Researcher: The target is a GATA-type domain-containing protein from Pleosporales: MASESHQHSKEPSNPNASESPFKVTMQYDPQGEWTLHRLESATSFGCGQCNKQKKAKLVATRHGQWDDLCCNGCYGLLLSKGK

The starting antibody Fv, numbered sequentially along each chain, is: VH: QVQLQQSAAELARPGASVKMSCKASGYIFIIFGMHWIKQRPGQGLEWIGYIDPGAGETEYNQKFRDKTTLTADKSSSTAYMQLSSLTSEDSAVYYCARDIDYDTGIYYWGQGTLVTVSA VL: QAVVTQESALTTSPGETVTLTCRSSTGAVTEDNAANWVQEKPDHLFTGLIGGTDDRVPGVPARFSGSLIGDKAALTITGAQTEDEAIYFCALWHEGSWVFGGGTKLTVL

Computed backbone of the complex, before any changes:
Amino acid sequence: MASESHQHSKEPSNPNASESPFKVTMQYDPQGEWTLHRLESATSFGCGQCNKQKKAKLVATRHGQWDDLCCNGCYGLLLSKGK
Amino acid sequence: QVQLQQSAAELARPGASVKMSCKASGYIFIIFGMHWIKQRPGQGLEWIGYIDPGAGETEYNQKFRDKTTLTADKSSSTAYMQLSSLTSEDSAVYYCARDIDYDTGIYYWGQGTLVTVSA
Amino acid sequence: QAVVTQESALTTSPGETVTLTCRSSTGAVTEDNAANWVQEKPDHLFTGLIGGTDDRVPGVPARFSGSLIGDKAALTITGAQTEDEAIYFCALWHEGSWVFGGGTKLTVL
Repeated sequence: MASESHQHSKEPSNPNASESPFKVTMQYDPQGEWTLHRLESATSFGCGQCNKQKKAKLVATRHGQWDDLCCNGCYGLLLSKGK
Repeated sequence: QVQLQQSAAELARPGASVKMSCKASGYIFIIFGMHWIKQRPGQGLEWIGYIDPGAGETEYNQKFRDKTTLTADKSSSTAYMQLSSLTSEDSAVYYCARDIDYDTGIYYWGQGTLVTVSA
Repeated sequence: QAVVTQESALTTSPGETVTLTCRSSTGAVTEDNAANWVQEKPDHLFTGLIGGTDDRVPGVPARFSGSLIGDKAALTITGAQTEDEAIYFCALWHEGSWVFGGGTKLTVL
């Protein structure tokens, strides 16, 4: 199933990025290796950083990869602490 | 620690507009949403809407869509709410509140801005 | 159009366990409603306690816990303290909007 969803985003796709399994409405400016995405609707996923199941509209990818997701809480901590 | 500092109380006449501010500190402003909540005395709380400061995208409670405009300034880490065409029904305390995510949790509250609308 | 209903007032004593509830007019409260609890103390001091049904806000004392009980969201204060005297609001996420309950005035005597 085609899962790329950048129709509301004006950012160019990362050429090494995997296709999103969710409909993305906005992609934020990358911060180091991380890119935060806003999804069309709250979506269930596992956060690879805190190991909790989340239901949220914000999710971060590392190096454009959708196979190890990060919730926005952990994303904020990683950016503020450099870890 | 997350802090949300709201602007001073406003006195306004019916039909006027007011714009209040919410300055955020203690976190990365663009990765969390800012919600706005209205409290009238004895009336409880009403959710007005939300802005994603990173994207500038907004969502409004339908009741407030024609009344309010939410904006944000990323460079100053400040969210704004403008109320237009004021009536006595708009006299209330207005709070900004930072979420963890749009539809999951509203965690940190500002101290409120009192708006008084009187002739 | 959802209506969120809370007890108007509850009274407890220091050291006691008290549970506040939050009901939706549209049906059972579930995890999708992401129940939130917020405390209001005098002079409009609002403190978030719980989000996402049971996730405690950092820094909130452990005596506050959130859960689903039957068809309702619940805030339980285990070992209530006099400073817990406050108004407690719940909010439920319902199809694009947060809907607040009317608030519960908790008295700790």

Modeller: All structures and binding changes here come from a model's predictions and scoring, not from measurement.

Researcher: What do heavy-chain E57Q and D103I do?

Modeller: The starting design has no reliable pose, so neither old residue has known contacts. Predicted binding is about the same. Removing these two negative charges leaves the pose unresolved.

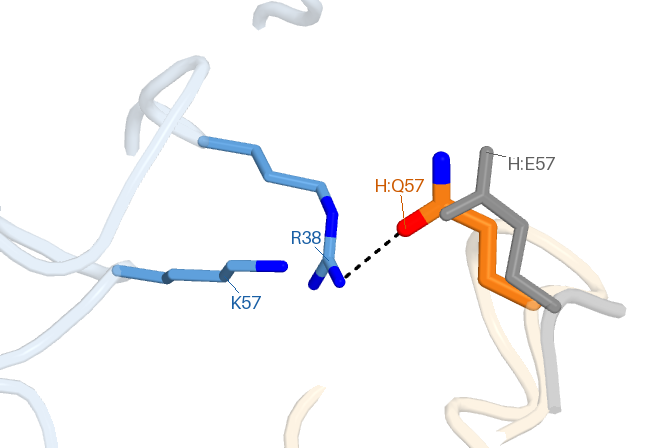
Heavy-chain E57Q near target R38 and K57, with the old binder overlaid on the new pose (old side chain gray, new orange, target blue). Here and below, any dashes link polar atoms that lie close in one sampled model; a bond that most other predictions lack is treated as absent in the text.

Researcher: And heavy-chain I28T with D103S?

Modeller: Again, the old contacts are unknown. Predicted binding is stronger, and this mutant becomes the parent sequence. A pose emerges in which T28 grazes target L79 and S103 grazes target K55. Small polar side chains may suit these edge positions, though such light contacts explain little.

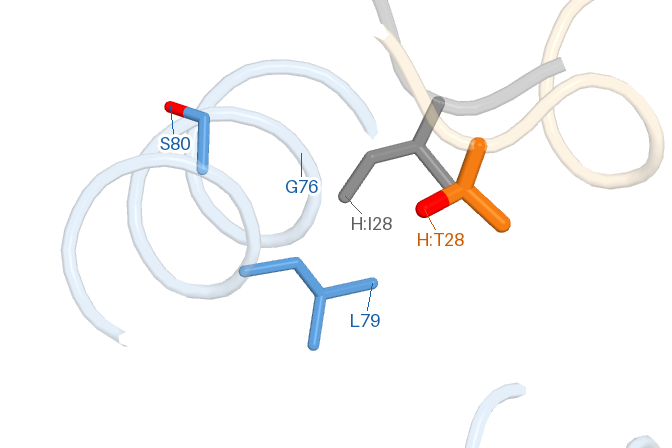
Heavy-chain I28T beside target G76, L79 and S80.

Researcher: What about heavy-chain I31R and S103P?

Modeller: I31 packs against target L36 and Y75, and its backbone hydrogen-bonds to target N72; S103 brushes target K55. The mutant is inferior by the score, with no dependable pose. Arginine may suit that hydrophobic patch poorly, or proline may constrain CDR-H3.

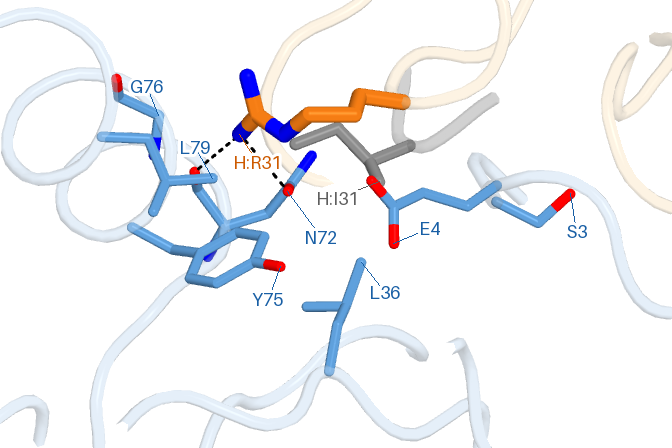
Heavy-chain I31R near target L36, N72 and Y75.

Researcher: How do heavy-chain G54I and Y102E fare?

Modeller: G54 lightly touches target M26 and Y28, while Y102 rests against target K57. Predicted binding hardly changes, so the parent sequence stays. I54 packs on M26 and Y28 and E102 forms a salt bridge with K57, but heavy-chain A55 loses its packing on target R38. Gains and losses may cancel.

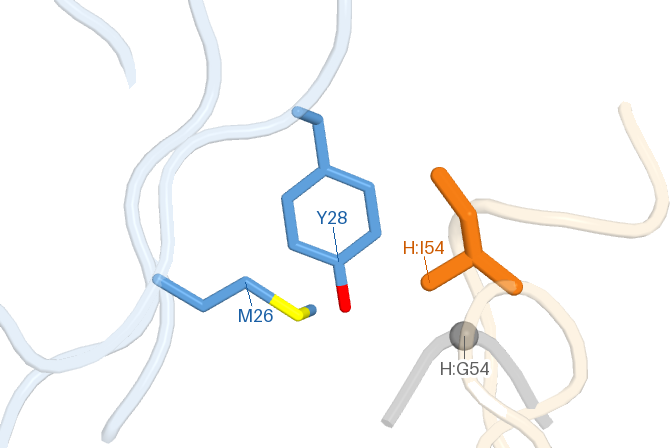
Heavy-chain G54I beside target M26 and Y28.

Researcher: Suppose the mutations are heavy-chain Y50S and Y102G?

Modeller: Y50 skims target R38, and Y102 leans on target K57. By the score it is a tie, and neither mutation is kept. Neither new residue holds a contact, the pose shifts, and heavy-chain I100 loses its backbone hydrogen bond to target N72. Both rings appear dispensable.

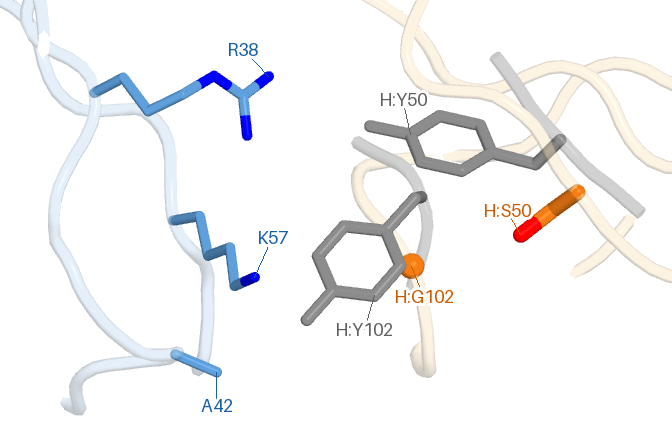
Heavy-chain Y102G and Y50S with target R38, A42 and K57.

Researcher: What happens with heavy-chain F32W and D52S plus light-chain D55N?

Modeller: F32 packs on target N72 and G76. D52 forms a salt bridge with target R38, as light-chain D55 does with target K52 and K54. Predicted binding is much weaker, and the pose becomes uncertain. Neutralizing both aspartates could be responsible, as could crowding the target helix with tryptophan.

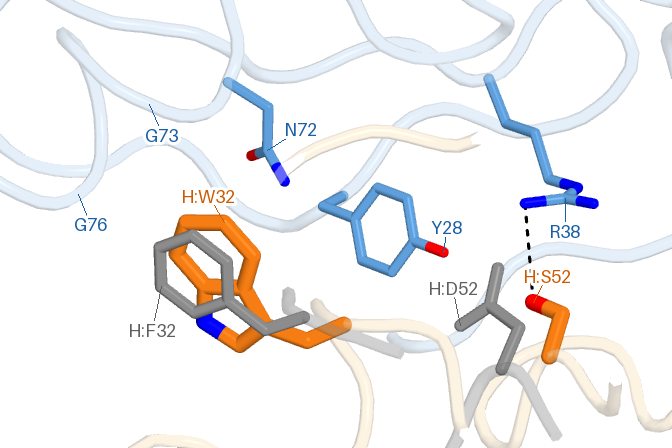
Heavy-chain F32W and D52S near target R38, N72 and G76.

Researcher: And heavy-chain I31D with G54M?

Modeller: I31 sits on target L36 and Y75, and G54 just reaches target M26 and Y28. This mutant is far inferior by the score and has no settled pose. Since position 54 tolerated isoleucine, the likelier cause is a charge on the hydrophobic patch, though methionine may contribute.

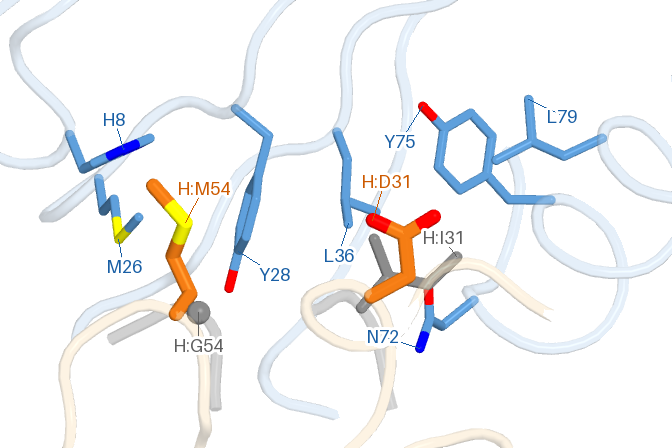
Heavy-chain I31D and G54M, overlaid on the earlier pose, near target M26, Y28, L36 and Y75.

Researcher: What about heavy-chain A55V and T104L?

Modeller: A55 lies against target R38, and T104 has a glancing contact with target K55. Predicted binding weakens, and the model cannot place the antibody reliably. Both mutations add hydrophobic bulk beside charged residues, where it may fit poorly.

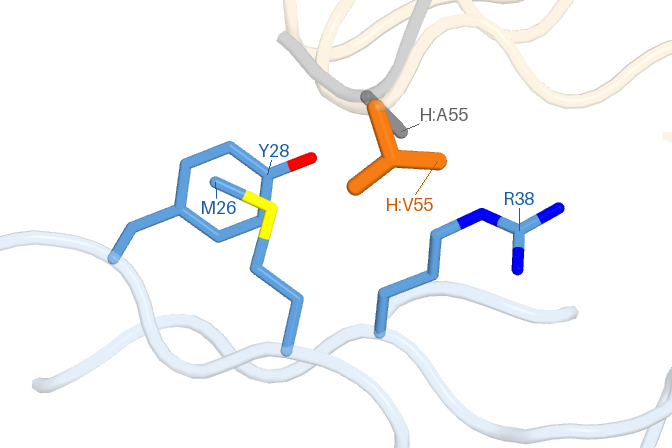
Heavy-chain A55V near target M26, Y28 and R38.

Researcher: How about heavy-chain F32H, I100H and D101L together?

Modeller: F32 covers target N72 and G76. I100 packs on target G73 and bonds through its backbone to N72. D101 touches target A56 and hydrogen-bonds to the backbone of target K57 and L58. The combination is markedly inferior by the score, leaving no clear pose. Leucine cannot make those side-chain hydrogen bonds, and the more polar histidines may pack less well.

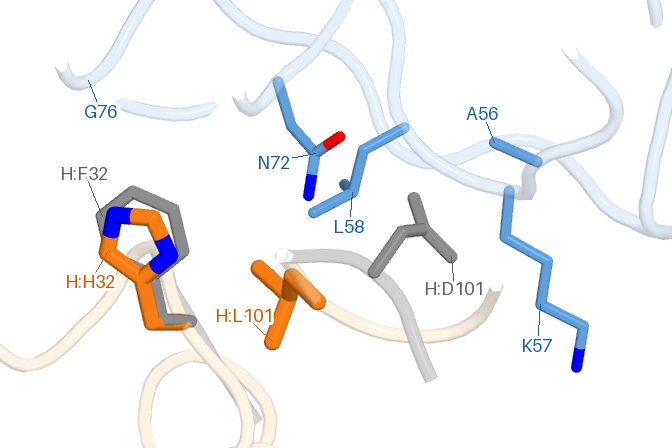
Heavy-chain D101L and F32H near target A56, K57, L58, N72 and G76.

Researcher: What do heavy-chain T28Q and I31R give?

Modeller: T28 grazes target L79, while I31 nestles against target L36 and Y75. Predicted binding is far weaker, without a trustworthy pose. Every mutant with a charge at 31 has lost ground, suggesting a need for hydrophobic packing there, although none changes 31 alone.

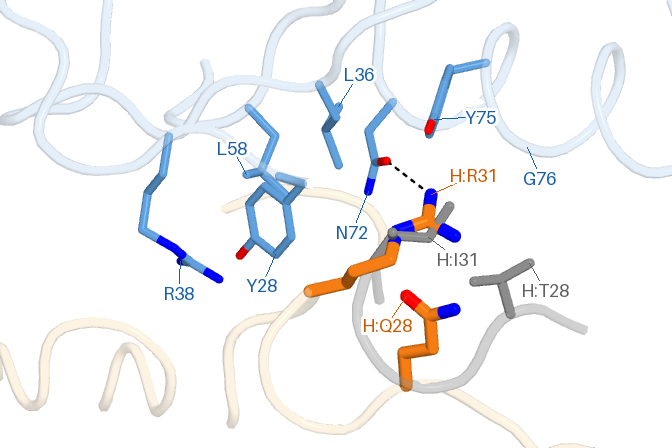
Heavy-chain I31R and T28Q near target L36, N72, Y75 and G76.

Researcher: And heavy-chain A55M with D101W?

Modeller: A55 contacts target R38, and D101 bonds to the backbone of target K57 and L58. Much weaker binding is predicted, and the pose is undefined. Tryptophan cannot replace a carboxylate as a hydrogen-bond acceptor, and methionine may crowd R38.

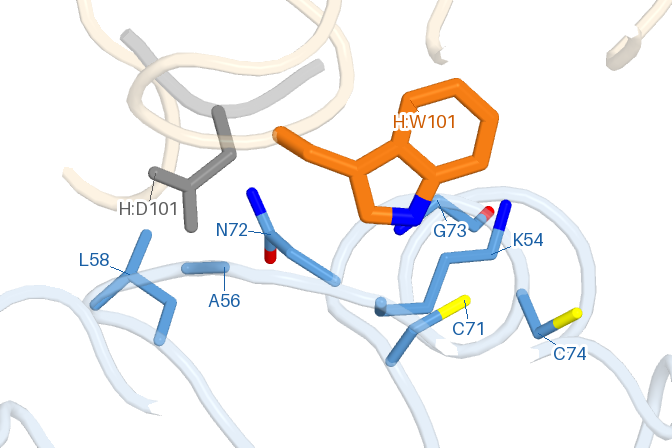
Heavy-chain D101W near target K54, A56, L58 and N72.

Researcher: What follows from heavy-chain F32L and D101E?

Modeller: F32 lies on the target helix at N72 and G76, and D101 holds the target backbone at K57 and L58. The mutant is greatly inferior by the score, with no firm pose. Glutamate keeps the charge and leucine stays hydrophobic, so length or shape probably matters at one or both positions.

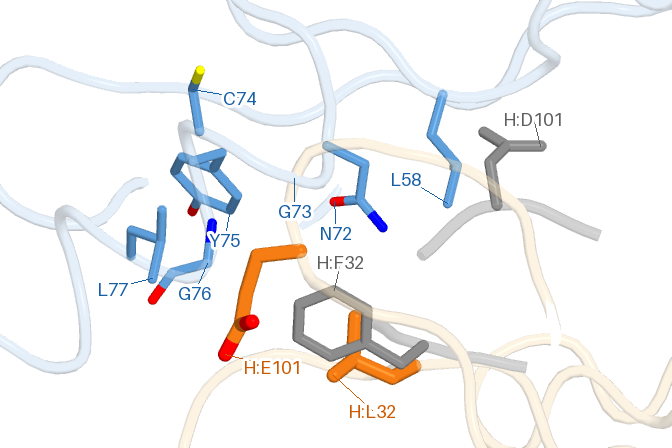
Heavy-chain D101E and F32L, overlaid on the earlier pose, near target L58, N72, G73 and G76.

Researcher: What about heavy-chain Y102D and I106S?

Modeller: Y102 rests on target K57, and I106 has no consistent contact. Predicted binding is much stronger, making this the parent sequence. D102 packs on target A56 and L58, hydrogen-bonds to the backbone of target K57 and L58, and bonds through its own backbone to target N72.

The neighbouring heavy-chain residues adjust. I100 gives up its bond to N72, and D101 leaves A56 for a salt bridge with target K54. S103 now packs on K54, and T28 on target L79. Mutants with glutamate or glycine at 102 gained nothing, so aspartate's short reach plausibly suits this backbone site. S106 makes no steady contact but could help shape the loop.

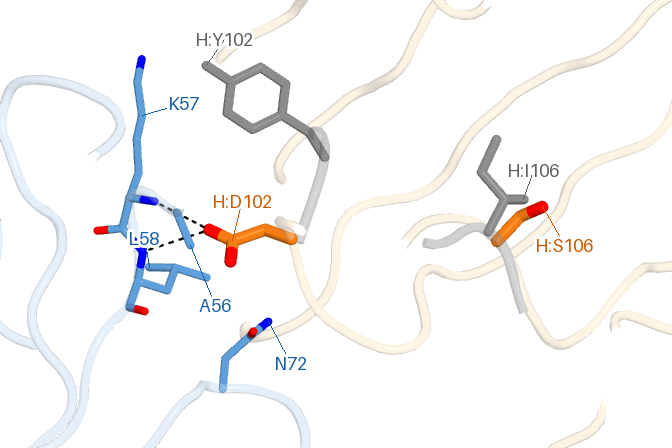
Heavy-chain Y102D and I106S with target A56, K57, L58 and N72, the old binder overlaid on the new pose.

Researcher: And heavy-chain Y50S and G56T with light-chain H94Y?

Modeller: None of the three engages the target steadily in the parent sequence. The mutant is superior by the score, and all three mutations carry forward. The new residues make no lasting contact either, so contacts do not explain the gain.

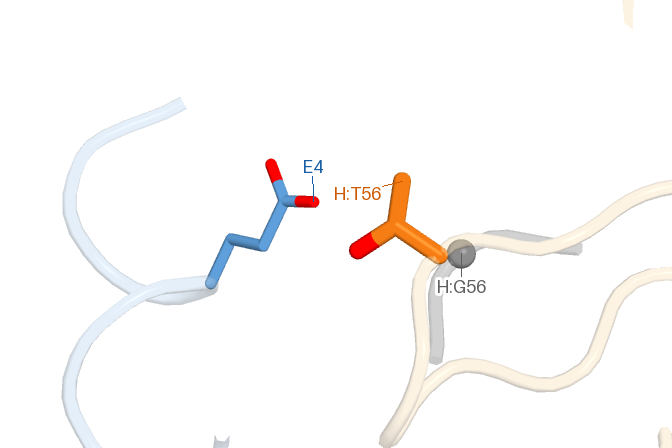
Heavy-chain G56T shown with target E4.

Researcher: How do heavy-chain I30V and F32D with light-chain D32V fare?

Modeller: I30 packs on target Y28 and F32 on target N72, G73 and G76, while light-chain D32 brushes target K55. Predicted binding is far weaker, and the pose is no longer reliable. Glycines leave a flat patch on the helix that probably suits a phenyl ring better than a carboxylate, though the other mutations may share the blame.

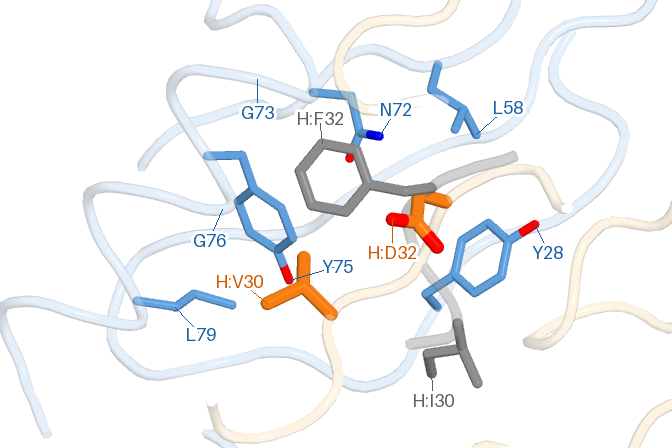
Heavy-chain F32D and I30V near target Y28, N72, G73 and G76.

Researcher: Which design is best overall?

Modeller: The one with heavy-chain I28T, Y50S, G56T, Y102D, D103S and I106S plus light-chain H94Y. It has a confidently modelled interface and much stronger predicted binding than the start: VH: QVQLQQSAAELARPGASVKMSCKASGYTFIIFGMHWIKQRPGQGLEWIGSIDPGATETEYNQKFRDKTTLTADKSSSTAYMQLSSLTSEDSAVYYCARDIDDSTGSYYWGQGTLVTVSA VL: QAVVTQESALTTSPGETVTLTCRSSTGAVTEDNAANWVQEKPDHLFTGLIGGTDDRVPGVPARFSGSLIGDKAALTITGAQTEDEAIYFCALWYEGSWVFGGGTKLTVL

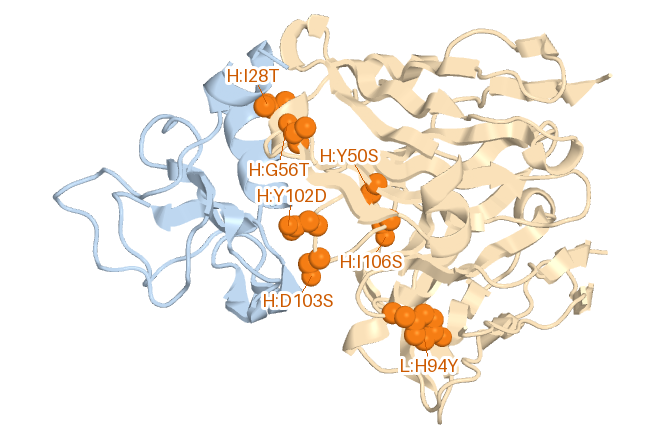
The whole final complex, target pale blue and binder pale orange, with side chains that differ from the start as orange spheres.

Researcher: So what does this target want from a binder?

Modeller: The predictions favor hydrophobic packing from CDR-H1: heavy-chain I30 on target Y28, I31 on target L36 and Y75, and F32 on the target helix at N72, G73 and G76. Heavy-chain T28 meets target L79 alongside them.

They also favor acids facing the target's basic residues: heavy-chain D52 and E57 at R38, heavy-chain D101 at K54, and light-chain D55 at K52. In CDR-H3, short polar side chains fit, with D102 bonding to the target backbone at K57 and L58, S103 to the backbone of K55, and T104 to K54.

The heavy-chain changes to avoid appear to be a charge at 31, replacing F32 or D101, and extra bulk at 55. Each was only tried alongside other mutations, so these position-by-position lessons remain inferences.